Mutational analysis of a minibinder against a bacterial four helix bundle protein

The target is a four helix bundle protein from bacteria.

Target sequence: MSKVTTHLDLDVYKKAFESAMLIFRLSKAFPKEETYSLTDQVRRSSRSVCANLAEAWRKRRYEAAFIAKPSDVEAEAAETQVWLEFAVKCEYMPKDEAANLYQSYHEVLRTVVGMINHPETWVLPGARA

Starting binder sequence: MSEEEREIEEAERLLEEMAREPERFDEAAVGRILERVKELLRNASSADARARIRELLRRAYFVRGDFIEERRRR

Folding the sequences together gives this model.
């Protein structure tokens, strides 16, 4: 039995979750005036990456639904990277921490693009279009 | 030129205008472009188109971020 889709999904999910938790911790130091702006935006988008990855994994039984959800992950990961750039430019986050997070979301993006381009390796055997 | 290419070019032109002359637009206009670019991404016809659309999406979020920060500083 192949474990590729299950195991790889777990790794990309763990990376996204750890990144979201780090963003939560670092954003505690963001100024209070950002509570309902940058802080809210970056926390929301990073958590949505996790939620959409979990949904994509659950939908791998249905090829069409599986293909659609990785695009949503792609969009949320890109949004998170933009908010990290704002956090650095506003000097709310150390550059090295932001660079590590940015790279983490780049890896999530690369994995998700691979899912979109090669859905046959991720959809469960026996799934029907 | 395909409909997808036409839509990509129109979004690109509008986002450039928003960056250059932000006072002509409001946050709702940026939100509408964001939703159009996200739909383009979901329906991207090729890997090359997807990469272009993803860059547009980044540009749209940068523009929105500028509006959000301008509103906050106000």
């Amino acid at each position: 039995m192949s474990k590729v889709t299950t195991h790889l999904d777990l790794d990309v999910y763990k990376k996204a979750f750890e990144s979201a938790m780090l963003i939560f911790r670092l954003s505690k130091a963001f100024p209070k005036e950002e509570t309902y702006s940058l802080t809210d935006q970056v926390r929301r988008s990073s958590r949505s990456v996790c939620a959409n990855l979990a949904e994509a994994w659950r939908k791998r039984r249905y090829e069409a639904a599986f293909i659609a959800k990785p695009s949503d992950v792609e969009a949320e990961a890109a949004e998170t990277q933009v908010w990290l750039e704002f956090a650095v430019k506003c000097e709310y986050m150390p550059k090295d921490e932001a660079a590590n997070l940015y790279q983490s979301y780049h890896e999530v993006l690369r994995t998700v693009v691979g899912m979109i381009n090669h859905p046959e390796t991720w959809v469960l055997p026996g799934a029907r279009a | 030129m395909s409909e997808e290419e036409r839509e990509i070019e129109e979004a690109e032109r509008l986002l450039e205008e928003m960056a250059r002359e932000p006072e002509r637009f409001d946050e709702a206009a940026v939100g509408r472009i964001l939703e159009r670019v996200k739909e383009l991404l979901r329906n991207a016809s090729s890997a090359d188109a997807r990469a272009r659309i993803r860059e547009l999406l980044r540009r749209a979020y940068f523009v929105r971020g500028d509006f959000i920060e301008e509103r906050r500083r106000r």

All structures here are computed, and the effects on binding are estimates drawn from them that no experiment has tested.

1. The mutation p.Tyr61Arg is predicted to be strongly unfavorable for binding. In the binder's third helix, Tyr61 lies against target Glu79 and Val82 and forms a hydrogen bond to the glutamate. Arginine could in principle pair with that acid, yet the variant cannot be placed reliably on the target. The ring's flat, nonpolar surface probably matters more here than a complementary charge, and the starting design is kept.

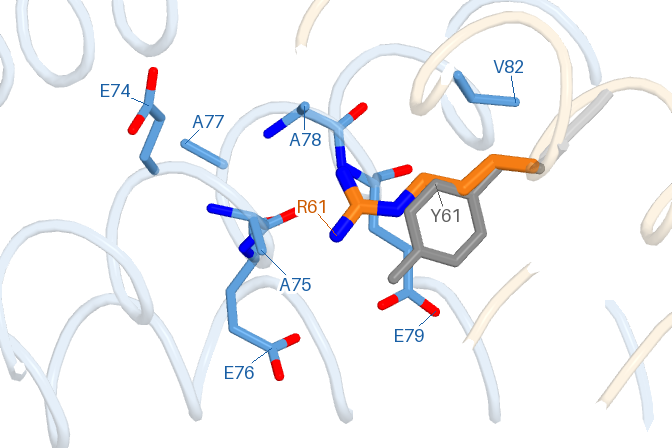
p.Tyr61Arg overlaid on the earlier pose near target Glu79 and Val82, with the old side chain gray, the new one orange and target residues blue. Here and below, any dashes link polar atoms that lie close in one sampled model; some don't hold up in repeat predictions, and the text doesn't count them.

2. As for p.Arg58Lys, the binder is expected to end up binding far worse. Arg58, also in the third helix, touches target Val82, forms a salt bridge with Glu85 and donates a hydrogen bond to Tyr102. No dependable complex emerges with lysine, so the mutation is dropped. Since the charge is conserved, the site appears to need arginine's reach or its branched array of hydrogen bond donors.

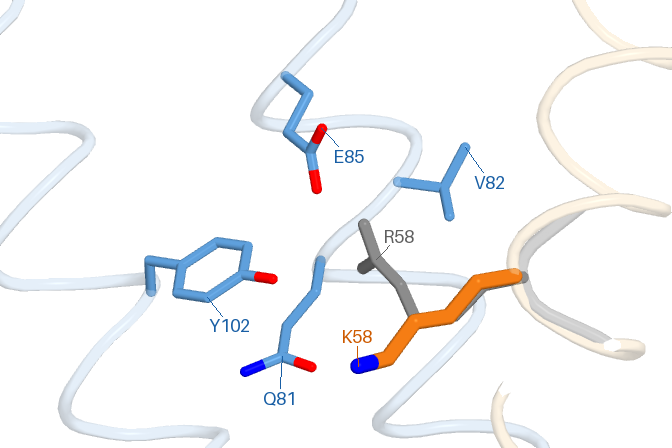
p.Arg58Lys overlaid on the earlier pose, with target Gln81, Val82, Glu85 and Tyr102.

3. Where p.Phe62His is made, the binder's predicted affinity climbs. One turn beyond Arg58, Phe62 rests against target Val82, Glu85 and Phe86. Histidine gives up Phe86 but keeps the other contacts and adds a hydrogen bond to Glu85. A polar ring plausibly suits this boundary between a nonpolar patch and a carboxylate, and His62 is carried forward.

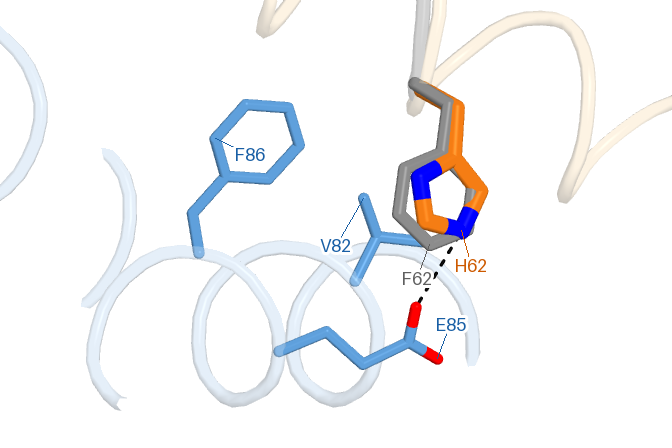
p.Phe62His beside target Val82, Glu85 and Phe86.

4. The combination p.Leu41Phe/p.Arg54Phe/p.Leu57Met likely favors complex formation. In the second helix, Leu41 touches target Glu74 and Ala75, whereas Phe41 meets Ser71 and Glu74. In the third, Phe54 forfeits the arginine's salt bridge to Glu74 but stays against that residue and reaches Ala78 and Leu109, while Met57 retains the leucine's contact with Ala75. Elsewhere, binder Arg64 gains a hydrogen bond to target Gln41 and a salt bridge to Glu79, although binder Arg50 and His62 lose some packing. Greater nonpolar burial may explain the gain, but no single mutation can be credited. All three are carried forward.

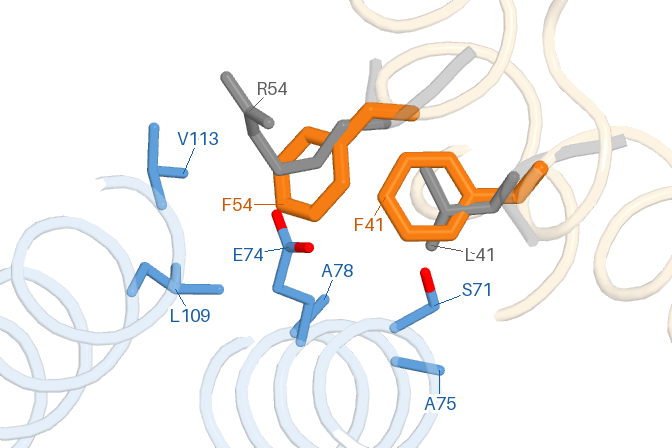
p.Arg54Phe and p.Leu41Phe with target Ser71, Glu74, Ala75, Ala78 and Leu109.

5. Modeling of p.Phe41Arg/p.Phe54Arg/p.Glu69Gln indicates severely impaired binding to the target. The arginines replace rings that cover target Ser71, Glu74, Ala78 and Leu109. Glutamine removes the charge of binder Glu69, which sits near the like-charged target Glu34 and touches Phe86. The resulting arrangement is too uncertain to interpret, but any relief of repulsion seems outweighed by the loss of aromatic packing. The design from step 4 stands.

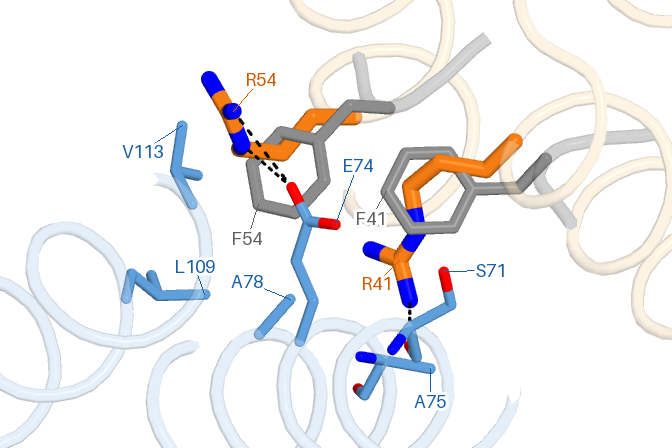
p.Phe41Arg and p.Phe54Arg with target Ser71, Glu74, Ala78 and Leu109.

6. In the models, p.Glu17Ala/p.Ser46Thr/p.Tyr61Phe strengthens binding to the target. Binder positions 17, in the first helix, and 46, in a loop, make no consistent target contact before or after. Tyr61 by now touches target Glu79 and Val82 without its original hydrogen bond, and phenylalanine extends this contact to Ala75 and Ala78. Binder Arg58 meanwhile loses its salt bridge to Glu85. Closer seating of the ring over the alanines is a plausible source of the gain, though the other mutations may contribute indirectly. The variant becomes the best design so far.

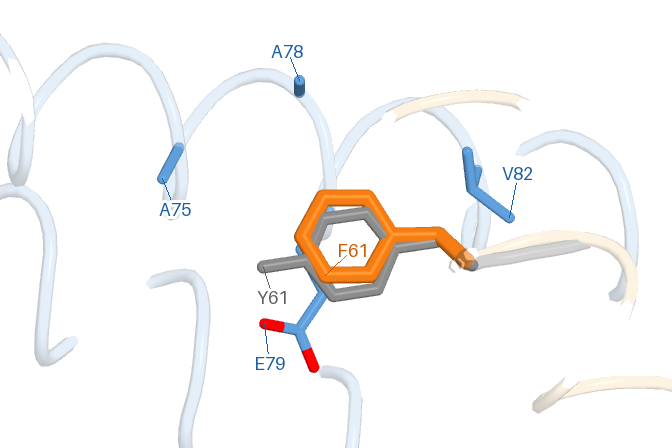
p.Tyr61Phe against target Ala75, Ala78, Glu79 and Val82.

7. On its own, p.Phe41Lys is computed to be highly unfavorable for binding. Binder Phe41 covers target Ser71 and Glu74, and with lysine no convincing bound position is found, despite the nearby acid. Leucine and phenylalanine both support a complex, which suggests that this position needs nonpolar bulk more than a charge partner. Phe41 is retained.

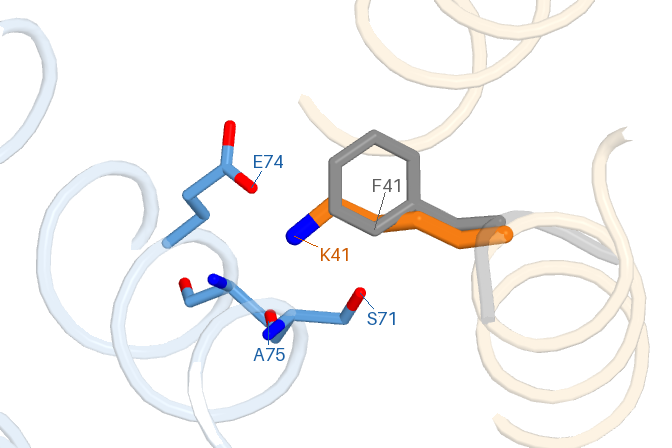
p.Phe41Lys overlaid on the earlier pose, with target Ser71, Glu74 and Ala75.

8. With p.Phe54Leu, the modeled binder ends up binding worse. Phe54 sits against target Ala78 and Leu109, whereas leucine only grazes these residues and Glu74. New contacts from binder Arg58 to Ala78 and from His62 to Glu85 do not make up the difference. Both side chains are hydrophobic, so the size and shape of the ring probably count, and the phenylalanine stays.

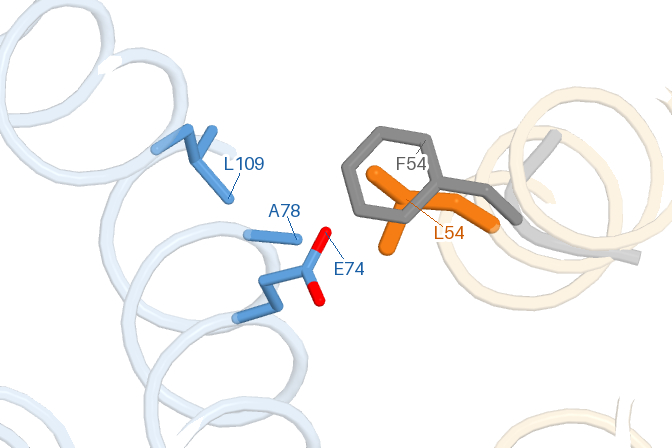
p.Phe54Leu near target Glu74, Ala78 and Leu109.

9. Where p.Phe41Ser/p.Arg64Ile/p.Ile68Val is introduced, predicted affinity falls steeply. Serine removes the ring from target Ser71 and Glu74, and isoleucine cannot reproduce the bonds from binder Arg64 to target Gln41 and Glu79. Valine shortens binder Ile68, which nestles against target Ser37, Gln41 and Trp83. The variant has no well-defined placement and is discarded. The loss may be cumulative, since the mutations span much of the interface.

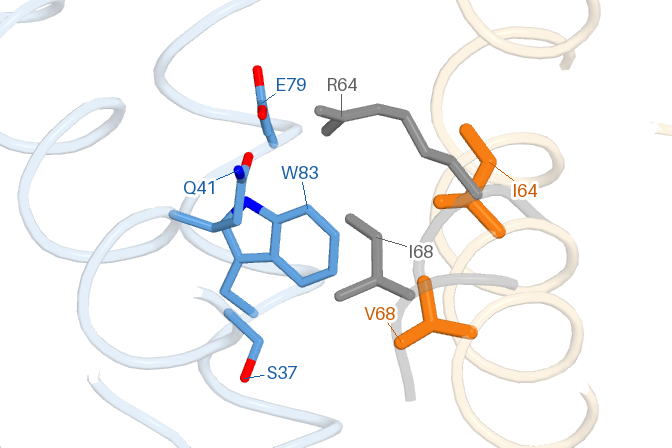
p.Ile68Val and p.Arg64Ile overlaid on the earlier pose, with target Ser37, Gln41, Glu79 and Trp83.

10. The set p.His62Leu/p.Gly65Phe/p.Ile68Ser likely disfavors complex formation to a large degree. Leucine cannot make the hydrogen bond from binder His62 to target Glu85, and serine removes most of the nonpolar side chain at position 68. Binder Gly65 lies just within reach of target Trp83 and Phe86, so a phenylalanine there may be too large. Without a credible model of the complex these causes cannot be separated, and none of the mutations is kept.

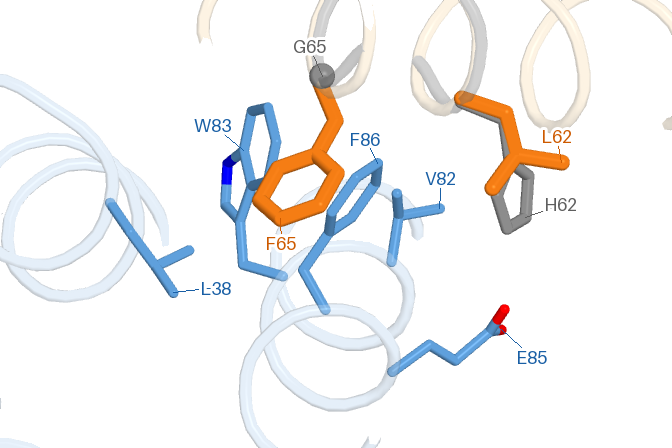
p.His62Leu and p.Gly65Phe overlaid on the earlier pose, with target Val82, Trp83, Glu85 and Phe86.

11. The prediction for p.Arg50Gln/p.Asp66Tyr/p.Ile68Glu is greatly impaired binding to the target. Binder Arg50, early in the third helix, has a hydrogen bond to target Ser71 and a salt bridge to Glu74, and neutral glutamine cannot supply the latter. Tyrosine enlarges binder Asp66, which only brushes target Phe86, while glutamate puts a charge where Ile68 meets Trp83. The docking becomes uncertain, perhaps because a favorable charge is lost and an awkward one is added. The best design so far is unchanged.

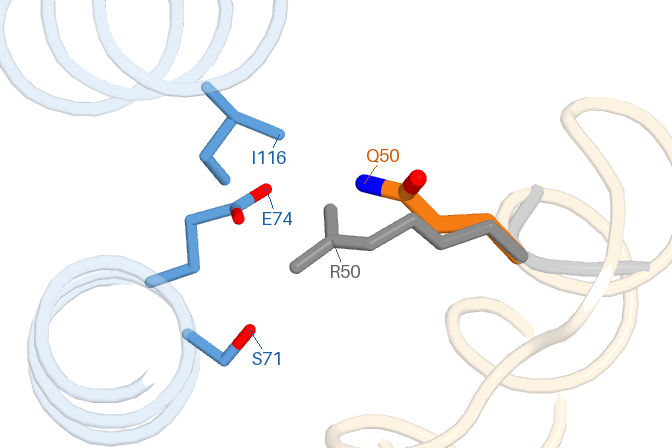
p.Arg50Gln overlaid on the earlier pose, with target Ser71, Glu74 and Ile116.

12. The mutation p.Asp66Pro is expected to weaken binding to the target. Proline meets target Phe86 more fully than aspartate does, and binder Phe54 regains contact with Glu74, but binder Glu69 loses Phe86. These shifts do not clearly explain the result. Proline lacks the backbone hydrogen bond donor that a helix uses and may distort the third helix. Asp66 is retained.

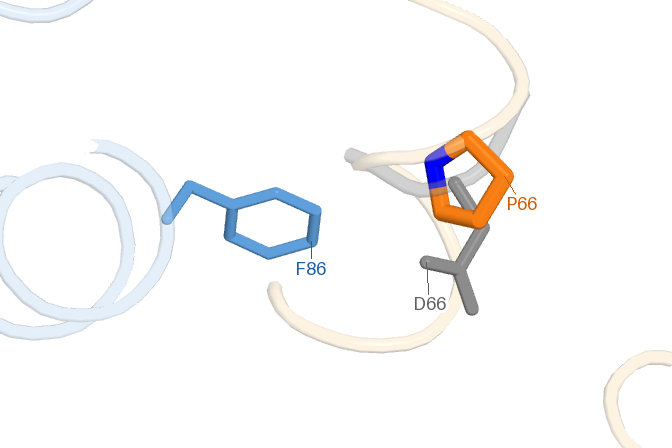
p.Asp66Pro next to target Phe86.

13. In the calculations, p.Arg42Lys/p.Ile68Ser/p.Glu69Leu is unfavorable for binding. Lys42, in the second helix, preserves the salt bridge to target Asp72, and Leu69 keeps Phe86 while removing the repulsion with Glu34. Ser68, however, hardly reaches Ser37 and lets go of target Gln41 and Trp83. Binder Arg64 also loses its bond to Gln41, and Arg72 trades packing against Glu33 and Glu34 for a hydrogen bond to Ser37. Although binder Phe54 picks up Glu74, loosening around position 68 seems the likeliest cause of the decline. The variant is set aside.

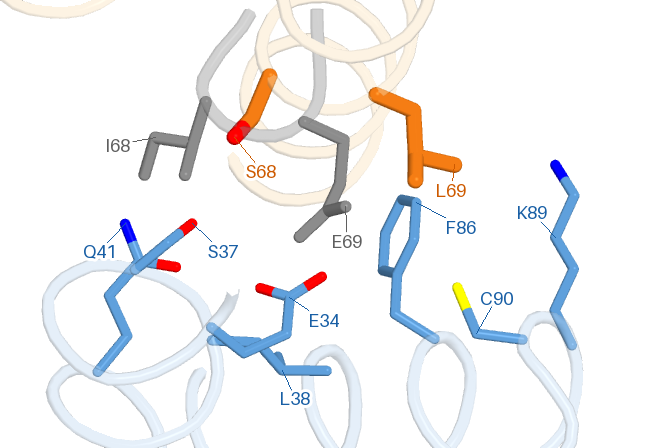
p.Glu69Leu and p.Ile68Ser with target Glu34, Ser37, Gln41, Trp83's neighbor Phe86 and Lys89.

14. As for p.Phe61His/p.Arg64Tyr/p.Glu69Ala, the binder is predicted to bind much worse. His61 forms a hydrogen bond to target Glu79 and keeps Val82, but leaves Ala75 and Ala78 uncovered. Tyr64 meets Trp83 at the cost of the arginine's bonds to target Gln41 and Glu79, and Ala69 makes no lasting contact. New salt bridges from binder Lys38 to Glu79 and from Arg58 to Glu85 apparently cannot offset these losses. The mutations are not adopted.

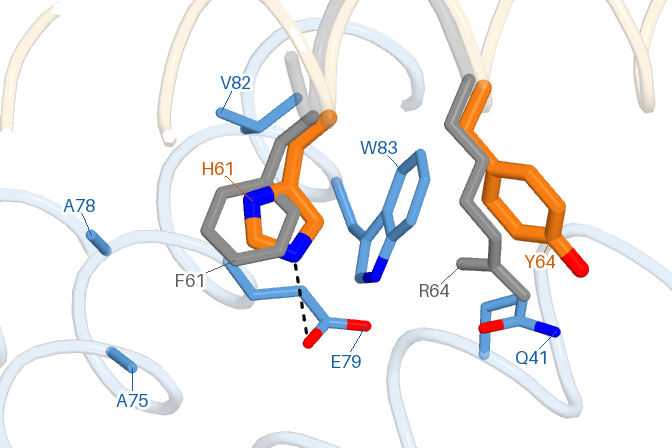
p.Phe61His and p.Arg64Tyr with target Gln41, Ala75, Ala78, Glu79, Val82 and Trp83.

15. Where p.Lys38Arg/p.Phe41Met/p.Glu69Asn is made, computed affinity drops sharply. In the second helix, Lys38 only skims target Glu79, whereas arginine touches Ala75 and pairs with Glu76. Met41 keeps Glu74 but loses Ser71, and Asn69 keeps Phe86 without the charge repulsion. Binder Arg50 gains contact with Ile116, and Arg58 a salt bridge to Glu85. These mostly favorable contacts do not account for so large a drop, though loss of the Phe41 ring may contribute. The best design so far is kept.

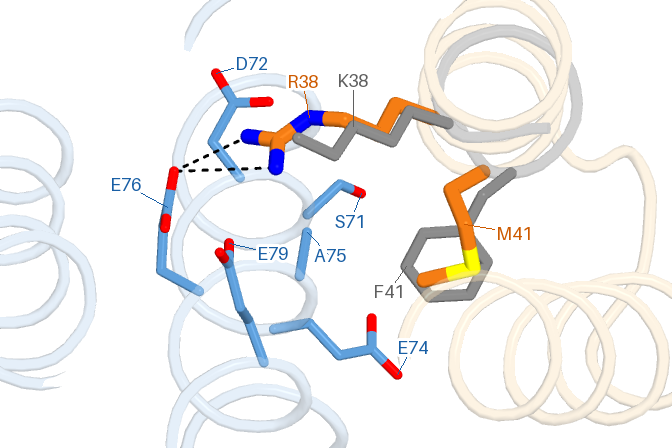
p.Lys38Arg and p.Phe41Met with target Ser71, Glu74, Ala75, Glu76 and Glu79.

16. The mutation p.Phe61Lys likely disfavors complex formation strongly. Binder Phe61 spans target Ala75, Ala78, Glu79 and Val82, and the lysine variant yields no trustworthy complex. As with arginine in step 1, a flexible cation appears unable to replace a ring on this largely nonpolar patch. Phe61 is retained.

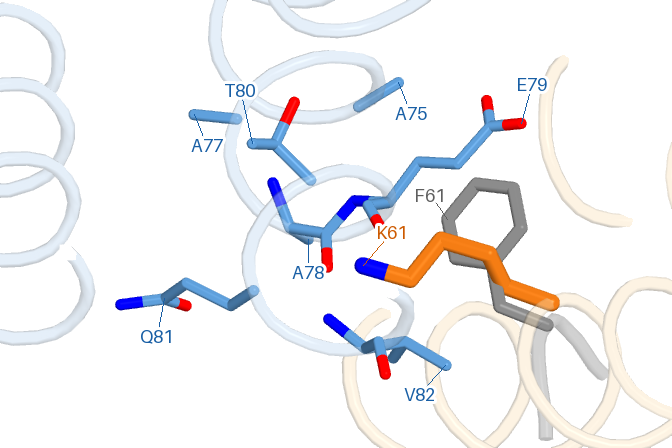
p.Phe61Lys overlaid on the earlier pose, with target Ala75, Ala78, Glu79 and Val82.

The best design overall is that of step 6, which carries p.Glu17Ala/p.Leu41Phe/p.Ser46Thr/p.Arg54Phe/p.Leu57Met/p.Tyr61Phe/p.Phe62His. Its interface is modeled with confidence, and it is predicted to bind far better than the starting design.

Final binder sequence: MSEEEREIEEAERLLEAMAREPERFDEAAVGRILERVKELFRNASTADARARIFELMRRAFHVRGDFIEERRRR

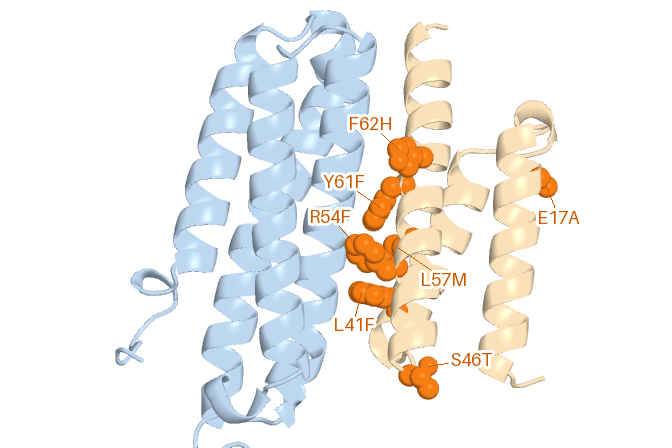
The final complex, with the target pale blue, the binder pale orange and side chains that differ from the start shown as orange spheres.

Against this target, the predictions favor an aromatic center bordered by polar contacts. Phenylalanine suits binder position 41 over target Ser71 and Glu74, position 54 over Ala78 and Leu109, and position 61 over Ala75, Ala78, Glu79 and Val82, with Met57 alongside at Ala75. Position 58 favors arginine, which finally hydrogen bonds to target Gln81 and Tyr102, and position 62 favors histidine, which bonds to Glu85. On less direct evidence, the models also favor keeping Ile68 against target Ser37, Gln41 and Trp83, and cations at binder positions 42, 50, 64 and 72, facing Asp72, Glu74, Glu79 and Glu34 respectively.

The predictions argue against putting cations at binder positions 41 or 61 merely because acids are nearby, and against leucine at 54, lysine at 58 or proline at 66. Removing the charge at position 69 is never tested alone, and no combination that includes it improves predicted binding. Extra salt bridges do not appear to compensate for the loss of a well-seated ring.